Designing a minibinder against a YCII-related domain-containing protein

Target, a YCII-related domain-containing protein: MTEYLIAFNDEWVPPHTADEIREKSRTSRAVIAEMRAEGVLVFSNGGLDRSTAVCNVELVDGEPVFTDGPYAETKEHLGGFAVVDVPDDAAARYWAGRLATALDWPQEVHRFGGPGEARGGGPGEPAGTPGQP

Starting binder: SKREEEKERQLRELLELFRETLARNGIEMSEDEAVRFLAEVFSSPNFLREIARFIRDIPPEDADVLHFAAISIYKIMNQ

Modelled complex:
Amino acid sequence: MTEYLIAFNDEWVPPHTADEIREKSRTSRAVIAEMRAEGVLVFSNGGLDRSTAVCNVELVDGEPVFTDGPYAETKEHLGGFAVVDVPDDAAARYWAGRLATALDWPQEVHRFGGPGEARGGGPGEPAGTPGQP
Amino acid sequence: SKREEEKERQLRELLELFRETLARNGIEMSEDEAVRFLAEVFSSPNFLREIARFIRDIPPEDADVLHFAAISIYKIMNQ
């Protein structure tokens, strides 16, 4: 089991009609409910795109400096995400496909414990090599 | 034109969805108030952040609707 981030940026979201938004709200919540029922949902989205309006943090001479809202120079803004705990990349792709279909906009999938972290994943995995000798 | 009439209809329907969703959460806005609110928000270079702050305490189900209705209105207005 490994934790994955399924995320999108606001800039990837095309304009939608009111009817489309009502439908997507219903269908995306059905997918989230299924993830929860199958015990794979770690954290649902909706919280992060509201929290990214809180502040950004930069290092200035090695010290953290906080500024309200998103980083001013960024061109893309995190719109939302879900975290799932699934057996492998194929299972993560399956759930990401379900969300992308229900929302009708792109998603990006990231595995936790990428190459630079030397870990296989989240809380359920012991420390290990990053899949290399 | 026919295309501009369709655009205006889409904007009106999105604005109504925005207002209905706020009303479900105890926030009443007349049509004129909602237009002024969104016009003021959209004048900010960081309007996505302003929307996110505005909806922070709204339950996620309705917050998503408000967020994407506002994005859709903005993008249609700038087509």
């Amino acid at each position: 089991m490994t934790e994955y981030l399924i995320a999108f940026n606001d800039e990837w979201v095309p304009p939608h009609t009111a009817d489309e938004i009502r439908e997507k709200s219903r269908t995306s919540r059905a997918v989230i409910a299924e993830m929860r029922a199958e015990g794979v949902l770690v954290f649902s989205n909706g919280g992060l795109d509201r929290s990214t309006a809180v502040c950004n943090v930069e290092l200035v001479d090695g010290e953290p400096v906080f500024t309200d809202g998103p980083y001013a120079e960024t061109k893309e803004h995190l719109g939302g995400f879900a975290v799932v705990d699934v057996p492998d990349d194929a299972a993560a792709r399956y759930w990401a496909g379900r969300l992308a279909t229900a929302l009708d906009w792109p998603q990006e999938v990231h595995r936790f414990g990428g190459p630079g972290e030397a870990r296989g994943g989240g809380p359920g995995e012991p420390a290990g090599t990053p899949g290399q000798p | 034109s026919k295309r501009e009439e369709e655009k205006e209809r889409q904007l009106r329907e999105l604005l109504e969805l925005f207002r209905e969703t706020l009303a479900r959460n105890g926030i009443e806005m007349s049509e004129d108030e909602a237009v002024r609110f969104l016009a003021e928000v959209f004048s900010s270079p960081n309007f996505l952040r302003e929307i996110a702050r505005f909806i922070r305490d709204i339950p996620p189900e309705d917050a998503d609707v408000l967020h994407f209705a506002a994005i859709s209105i903005y993008k249609i207005m700038n087509q």

All structures and binding effects described here are computed predictions, not experimental measurements.

1. What happens when the starting binder receives p.His67Phe and p.Lys75Arg? Result: a predicted loss, so the starting design remains the running best. Binder His67 hydrogen-bonds to target Asp10, while binder Lys75 hydrogen-bonds to the backbone of target Val13 and rests against Pro15. A phenylalanine side chain cannot make the histidine's bond, which may contribute, but the variant cannot be placed reliably on the target.

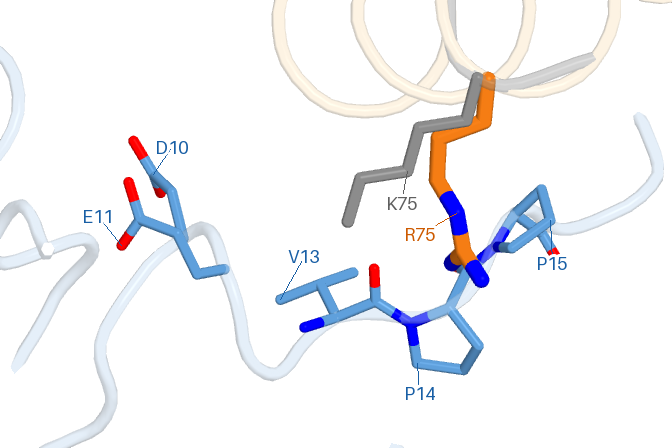
The p.Lys75Arg mutation overlaid on the earlier pose near target Asp10, Val13 and Pro15, with the old side chain gray, the new one orange and target residues blue. Here and below, any dashes link polar atoms that lie close in one sampled model; the text counts only contacts that most of the models share.

2. How does the binder fare with p.Arg53Glu, p.Ser72Leu and p.Lys75Ser? Result: the predicted effect is negative, and no dependable binding mode emerges. Binder Arg53 has no persistent partner, but Ser72, in helix 4, lies against target Pro15 and hydrogen-bonds to the backbone of His16. Leucine lacks that hydroxyl, and a serine at binder position 75 is probably too short to reach target Val13.

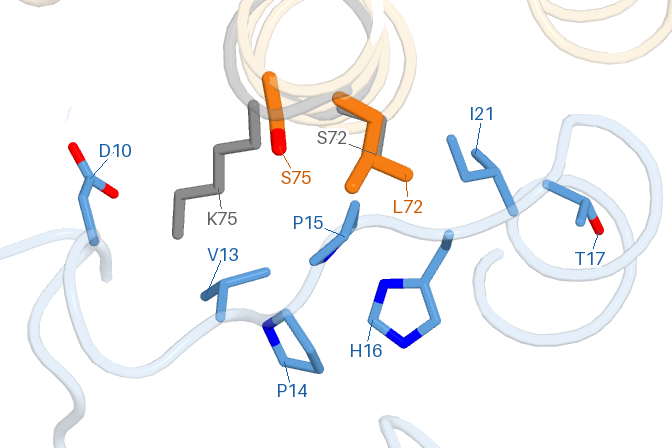
The p.Ser72Leu and p.Lys75Ser mutations overlaid on the earlier pose, beside target Val13 to Thr17.

3. What do p.Leu17Phe, p.Phe68Trp and p.Ile71Leu do together? Result: a predicted gain, and all three enter the running best. Binder Phe17 keeps the leucine's contacts with target Ala18, Ile21 and Arg22. In helix 4, Phe68 meets target Phe8, Val13 and Trp105, whereas Trp68 meets Ile21, Lys24, Ser25, Leu103 and Trp105. Binder residue 71 switches from target Asp10 to the nonpolar Val13, and binder Glu61 gains a salt bridge with target Arg29. The larger ring plausibly helps, though this step does not isolate it.

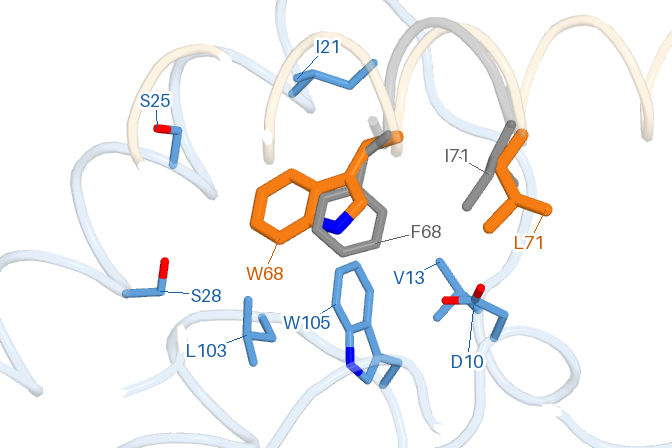
The p.Phe68Trp and p.Ile71Leu mutations with target Asp10, Val13, Ile21, Ser25, Leu103 and Trp105.

4. What follows from placing a charge in helix 3 with p.Leu48Lys? Result: the mutation is predicted to be beneficial and is carried forward. The leucine only grazes target Asp10, while the lysine lies against Gly47 in a target loop. The binder shifts, and its Trp68 gains packing and a hydrogen bond with target His16 while leaving Leu103. A flexible, positive side chain may suit this region because target Asp10 and Asp49 are nearby.

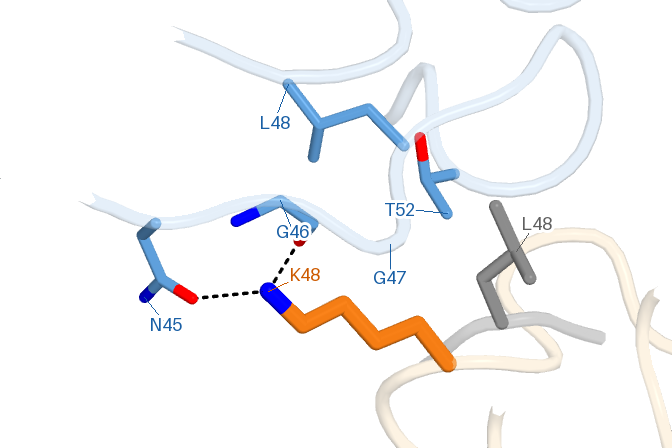
The p.Leu48Lys mutation near target Gly47, Leu48 and Thr52, with the old binder overlaid on the new pose.

5. Do p.Pro45Thr, p.Lys48Ser and p.Ser72Trp help or hurt? Result: a large predicted loss, with no trustworthy placement of the binder. Its loop residue Pro45 only brushes target Ser51, but the other mutations remove the lysine beside target Gly47 and the hydroxyl bonded to target His16. Tryptophan may also be too bulky so near the target backbone.

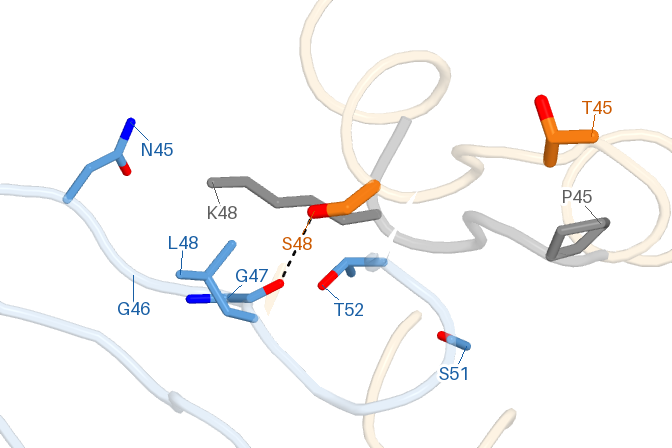
The p.Lys48Ser and p.Pro45Thr mutations with target Gly47, Ser51 and Thr52.

6. What is the effect of p.Leu14Glu with p.Asn46Leu? Result: the pair is predicted to be strongly deleterious. Binder Leu14, in helix 1, sits against target Thr17, and the binder's loop residue Asn46 lightly touches target Ser51 and Thr52. A charge at a packing position and a hydrophobic group beside hydroxyls could each be costly, but the variant's pose is too uncertain to tell.

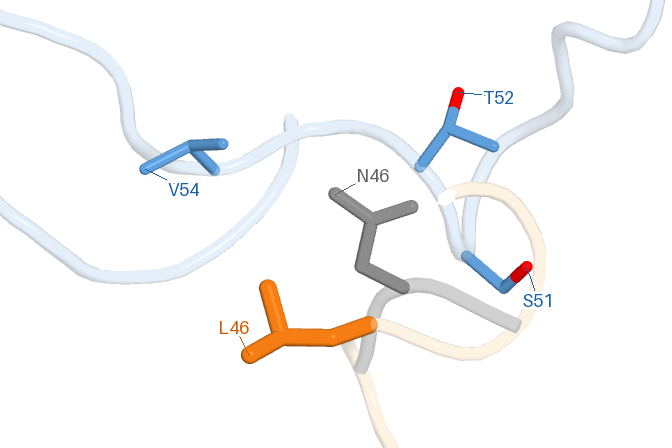
The p.Asn46Leu mutation overlaid on the earlier pose, near target Ser51, Thr52 and Val54.

7. How do the aromatic mutations p.Lys48Tyr, p.Lys75Tyr and p.Ile76Phe compare with the running best? Result: their predicted effect is negative. The binder shifts, its residue 48 moves from target Gly47 to Ser51, and residue 76 stays on target Pro15. Binder Tyr75 also rests on that proline, giving up the lysine's salt bridge to target Asp10 and its hydrogen bonds to the Asp10 and Val13 backbone. Ring packing seems a poor substitute for those polar links.

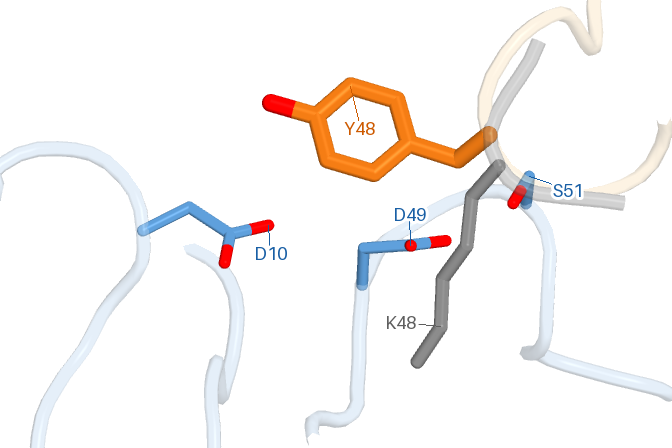
The p.Lys48Tyr mutation near target Asp10, Asp49 and Ser51, with the old binder overlaid on the new pose.

8. What comes of p.Gln10Met and p.Phe17Leu in helix 1? Result: a predicted gain, making this the running best. Binder Gln10 has no lasting contact, whereas Met10 lies against target His16 and Thr17. The restored Leu17 keeps the same partners as phenylalanine. Binder Leu14 also picks up target Ala18 and Trp68 regains target Leu103, although Val65 loosens from target Ile21. The methionine's added packing is a plausible cause, but either mutation could contribute.

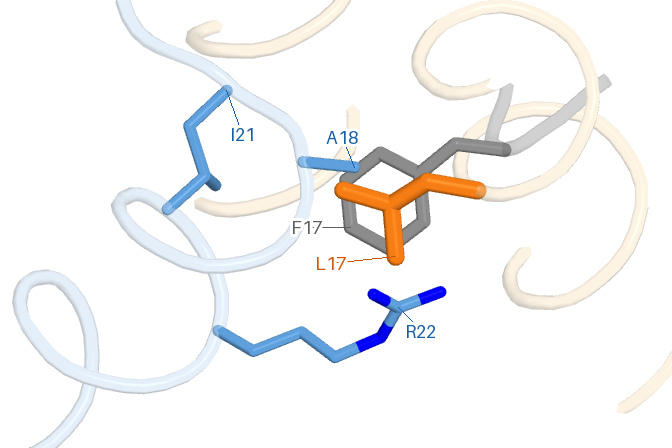
The p.Phe17Leu mutation with target Ala18, Ile21 and Arg22.

9. Where do p.Leu17Gly, p.Glu20Lys and p.Lys75Arg lead? Result: to a large predicted loss. Without a side chain, binder Gly17 merely skims target Ala18, and glycine also tends to destabilize helices. Reversing the charge at binder position 20 removes its salt bridge with target Arg22. Binder Arg75 still pairs with target Asp10 but lacks the lysine's backbone bonds and packing. New links from binder Thr21 and Asp62 to target Arg22 apparently do not compensate.

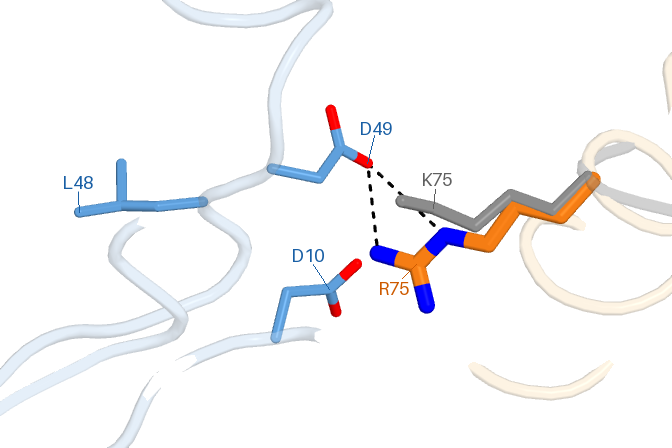
The p.Lys75Arg mutation near target Asp10, Leu48 and Asp49, with the old binder overlaid on the new pose.

10. Does p.Ala39Asp, in helix 2, make a difference? Result: it is predicted to be deleterious. Neither side chain makes sustained contact with the target, so the contacts do not explain this. Aspartate favors helices less than alanine does and might unsettle the binder's own fold.

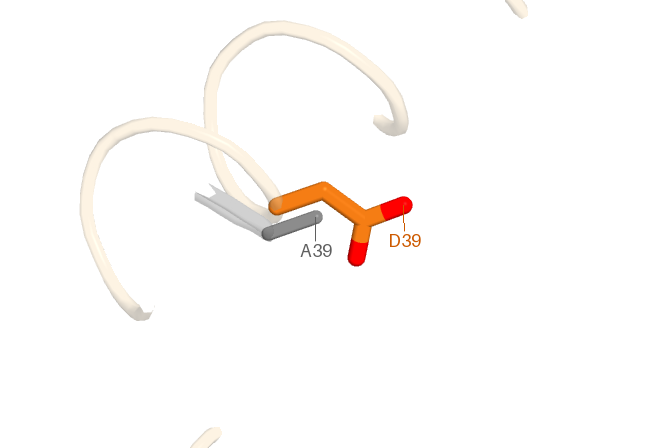
The p.Ala39Asp mutation, with no target residue close enough to draw.

11. What about p.Lys48Asn together with p.Val65Ile? Result: the predicted effect is negative. In the running best, binder Lys48 now forms salt bridges with target Asp10 and Asp49 and hydrogen-bonds to the backbone of target Leu48. Neutral Asn48 bonds to the backbone of target Ala53 instead. Binder Ile65 sits more fully against target Ile21 and Ser25, but the binder shifts, separating its Trp68 from target His16 and breaking its Lys75 salt bridge. The lost charge pairing probably outweighs the added packing.

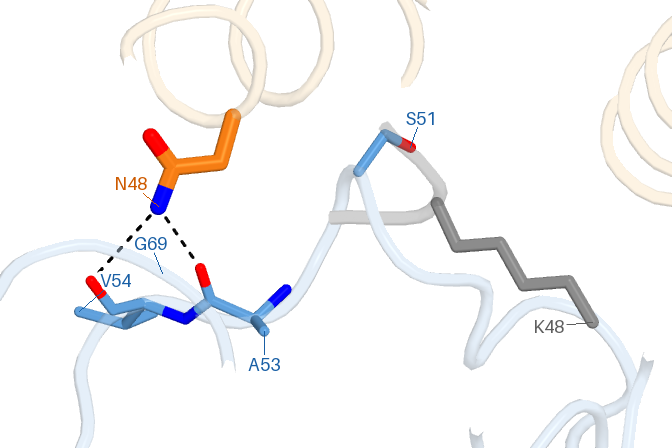
The p.Lys48Asn mutation near target Ser51 and Ala53, with the old binder overlaid on the new pose.

12. How does the design respond to p.Glu20Arg and p.Val65Met? Result: with a large predicted loss and no reliable pose. Binder Glu20 pairs with target Arg22, so an arginine there could turn attraction into repulsion. Binder Val65 only grazes target Ile21 and Ser25, and the longer methionine's share in the outcome is unknown.

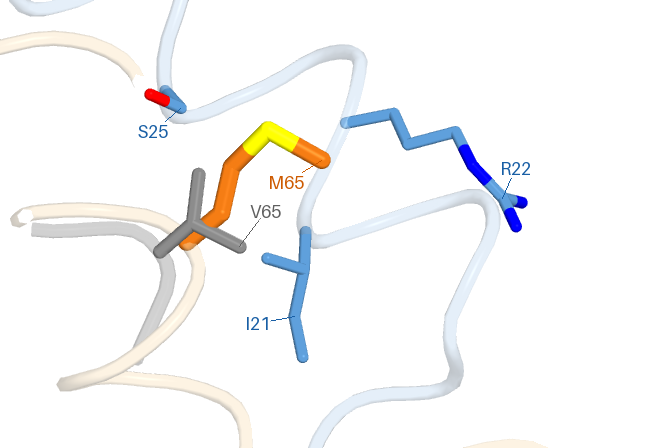
The p.Val65Met mutation with target Ile21, Arg22 and Ser25.

13. What does p.Glu13Tyr do alone in helix 1? Result: its predicted effect is strongly negative. Binder Glu13 makes only glancing contact with target Ala18, and the variant has no well-defined position on the target. So faint a contact does not account for the size of the effect.

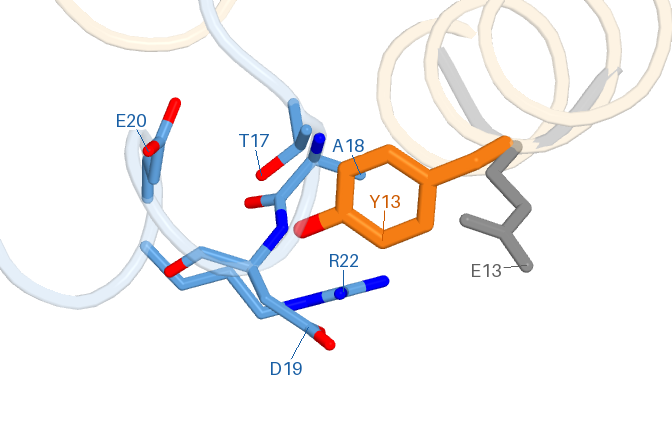
The p.Glu13Tyr mutation overlaid on the earlier pose, near target Thr17, Ala18 and Arg22.

14. What happens at the start of helix 3 with p.Asn46Thr and p.Phe47Thr? Result: a predicted loss. Between them, the original residues brush target Asp49, Ser51 and Thr52, while neither threonine holds a contact. Neighboring binder Lys48 loses its links to target Asp10, Gly47 and Leu48, suggesting that this stretch helps position the lysine.

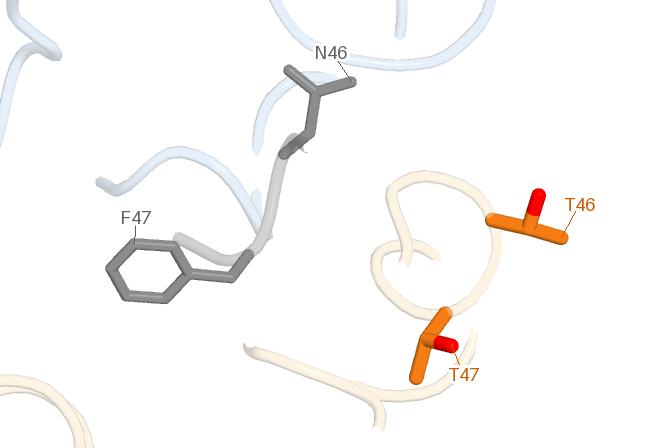
The p.Asn46Thr and p.Phe47Thr mutations, with the old binder overlaid on the new pose and no target residue near enough to draw.

15. What if the loop side chain is lengthened by p.Asn46Gln? Result: this is predicted to be deleterious. The light contacts with target Ser51 and Thr52 disappear, the binder shifts, and its Trp68 loses both packing and hydrogen bonding with target His16. Even a conservative loop mutation appears able to disturb another part of the interface.

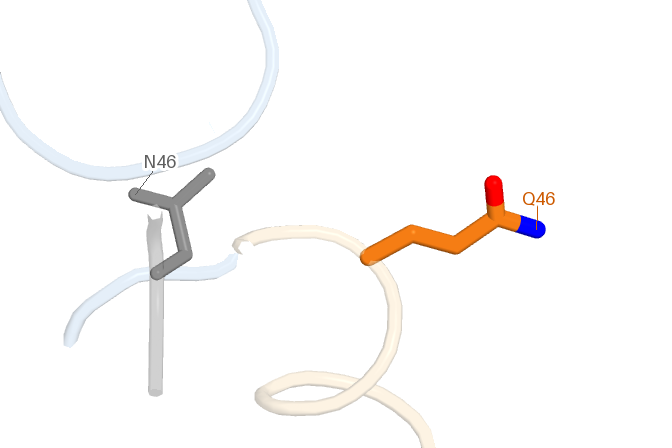
The p.Asn46Gln mutation, with the old binder overlaid on the new pose and no target residue in drawing range.

16. How does p.Leu17Tyr fare alongside p.Asn46Ser? Result: a large predicted loss. Both positions keep their target partners, so their own contacts explain little. Binder Lys48, however, loses its salt bridge to target Asp10, its backbone bond to target Leu48 and its packing against target Asp49. As in step 14, the cost may be partly indirect.

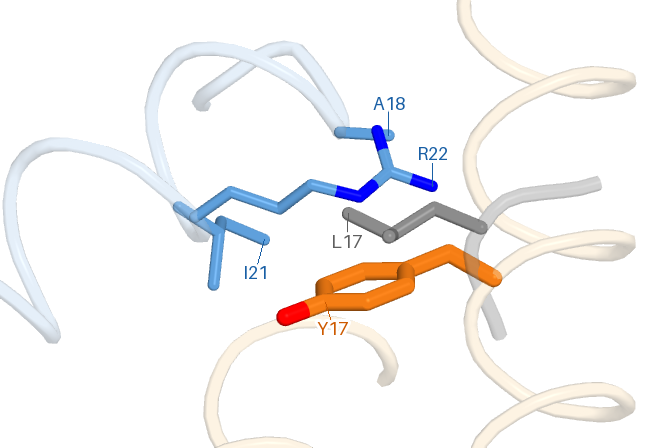
The p.Leu17Tyr mutation with target Ala18, Ile21 and Arg22.

17. What is the effect of restoring the original ring with p.Trp68Phe? Result: the predicted effect is negative. Phenylalanine keeps target Ile21 and Trp105 but no longer reaches His16, Lys24, Ser25 or Leu103, and it has no ring NH for the hydrogen bond to His16. This step isolates binder position 68, suggesting that tryptophan's breadth and its hydrogen bond suit the site.

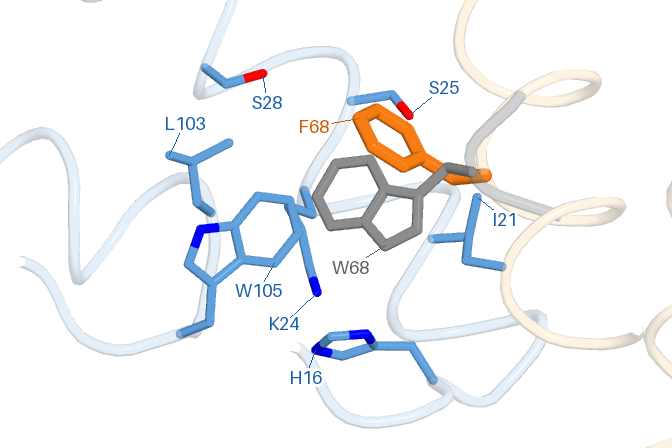
The p.Trp68Phe mutation with target His16, Ile21, Lys24, Ser25, Leu103 and Trp105.

18. What do p.Ala69Phe and p.Lys75His do in helix 4? Result: they are predicted to be strongly deleterious, leaving the bound arrangement uncertain. Binder Ala69 just reaches target Ile21 and may have little room for a ring. Histidine, shorter than lysine and mostly neutral, is unlikely to reproduce the bonds from binder Lys75 to target Asp10 and Val13.

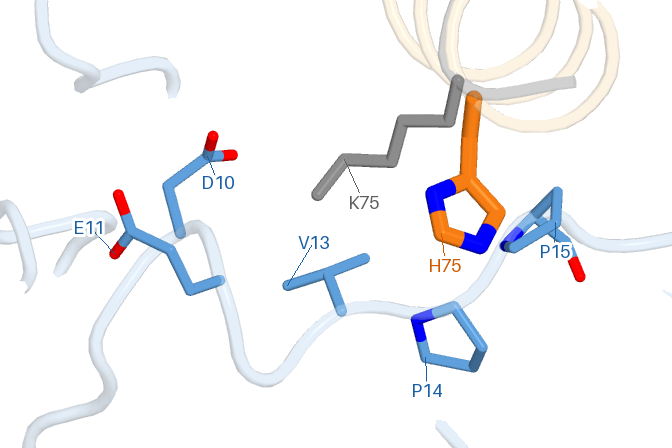
The p.Lys75His mutation overlaid on the earlier pose, near target Asp10, Val13 and Pro15.

The best design overall comes from step 8 and differs from the start by p.Gln10Met, p.Leu48Lys, p.Phe68Trp and p.Ile71Leu. Together they give a large predicted gain and a confidently modelled interface.

Final binder: SKREEEKERMLRELLELFRETLARNGIEMSEDEAVRFLAEVFSSPNFKREIARFIRDIPPEDADVLHWAALSIYKIMNQ

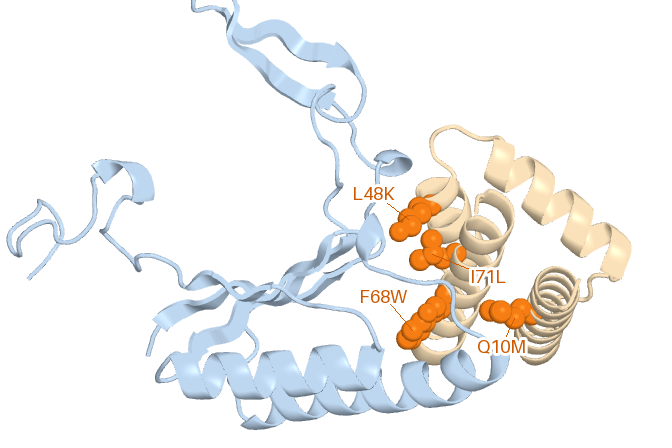
The whole final complex, with the target pale blue, the binder pale orange and side chains that differ from the start as orange spheres.

Against this target, the predictions favor a tryptophan at binder position 68, spanning the surface around target His16, Ile21 and Trp105, and a lysine at 48, pairing with target Asp10 and Asp49. Single mutations support both. Combined mutations also point to a lysine at 75 for target Asp10 and the nearby backbone, and a small, hydrogen-bonding serine at 72 for the backbone of target His16. Nonpolar binder Met10, Leu14 and Leu17 cover the target stretch from His16 to Arg22, Ile76 rests on target Pro15, and acidic binder Glu20 and Asp64 meet target Arg22 and Arg29, respectively.

The predictions disfavor replacing either lysine, a positive charge at binder position 20, glycine or tyrosine at 17, and bulky residues at 69 or 72, although each was tried only alongside other mutations. They also favor keeping binder Glu13, Ala39 and Asn46, where single mutations bring predicted losses despite little or no contact with the target.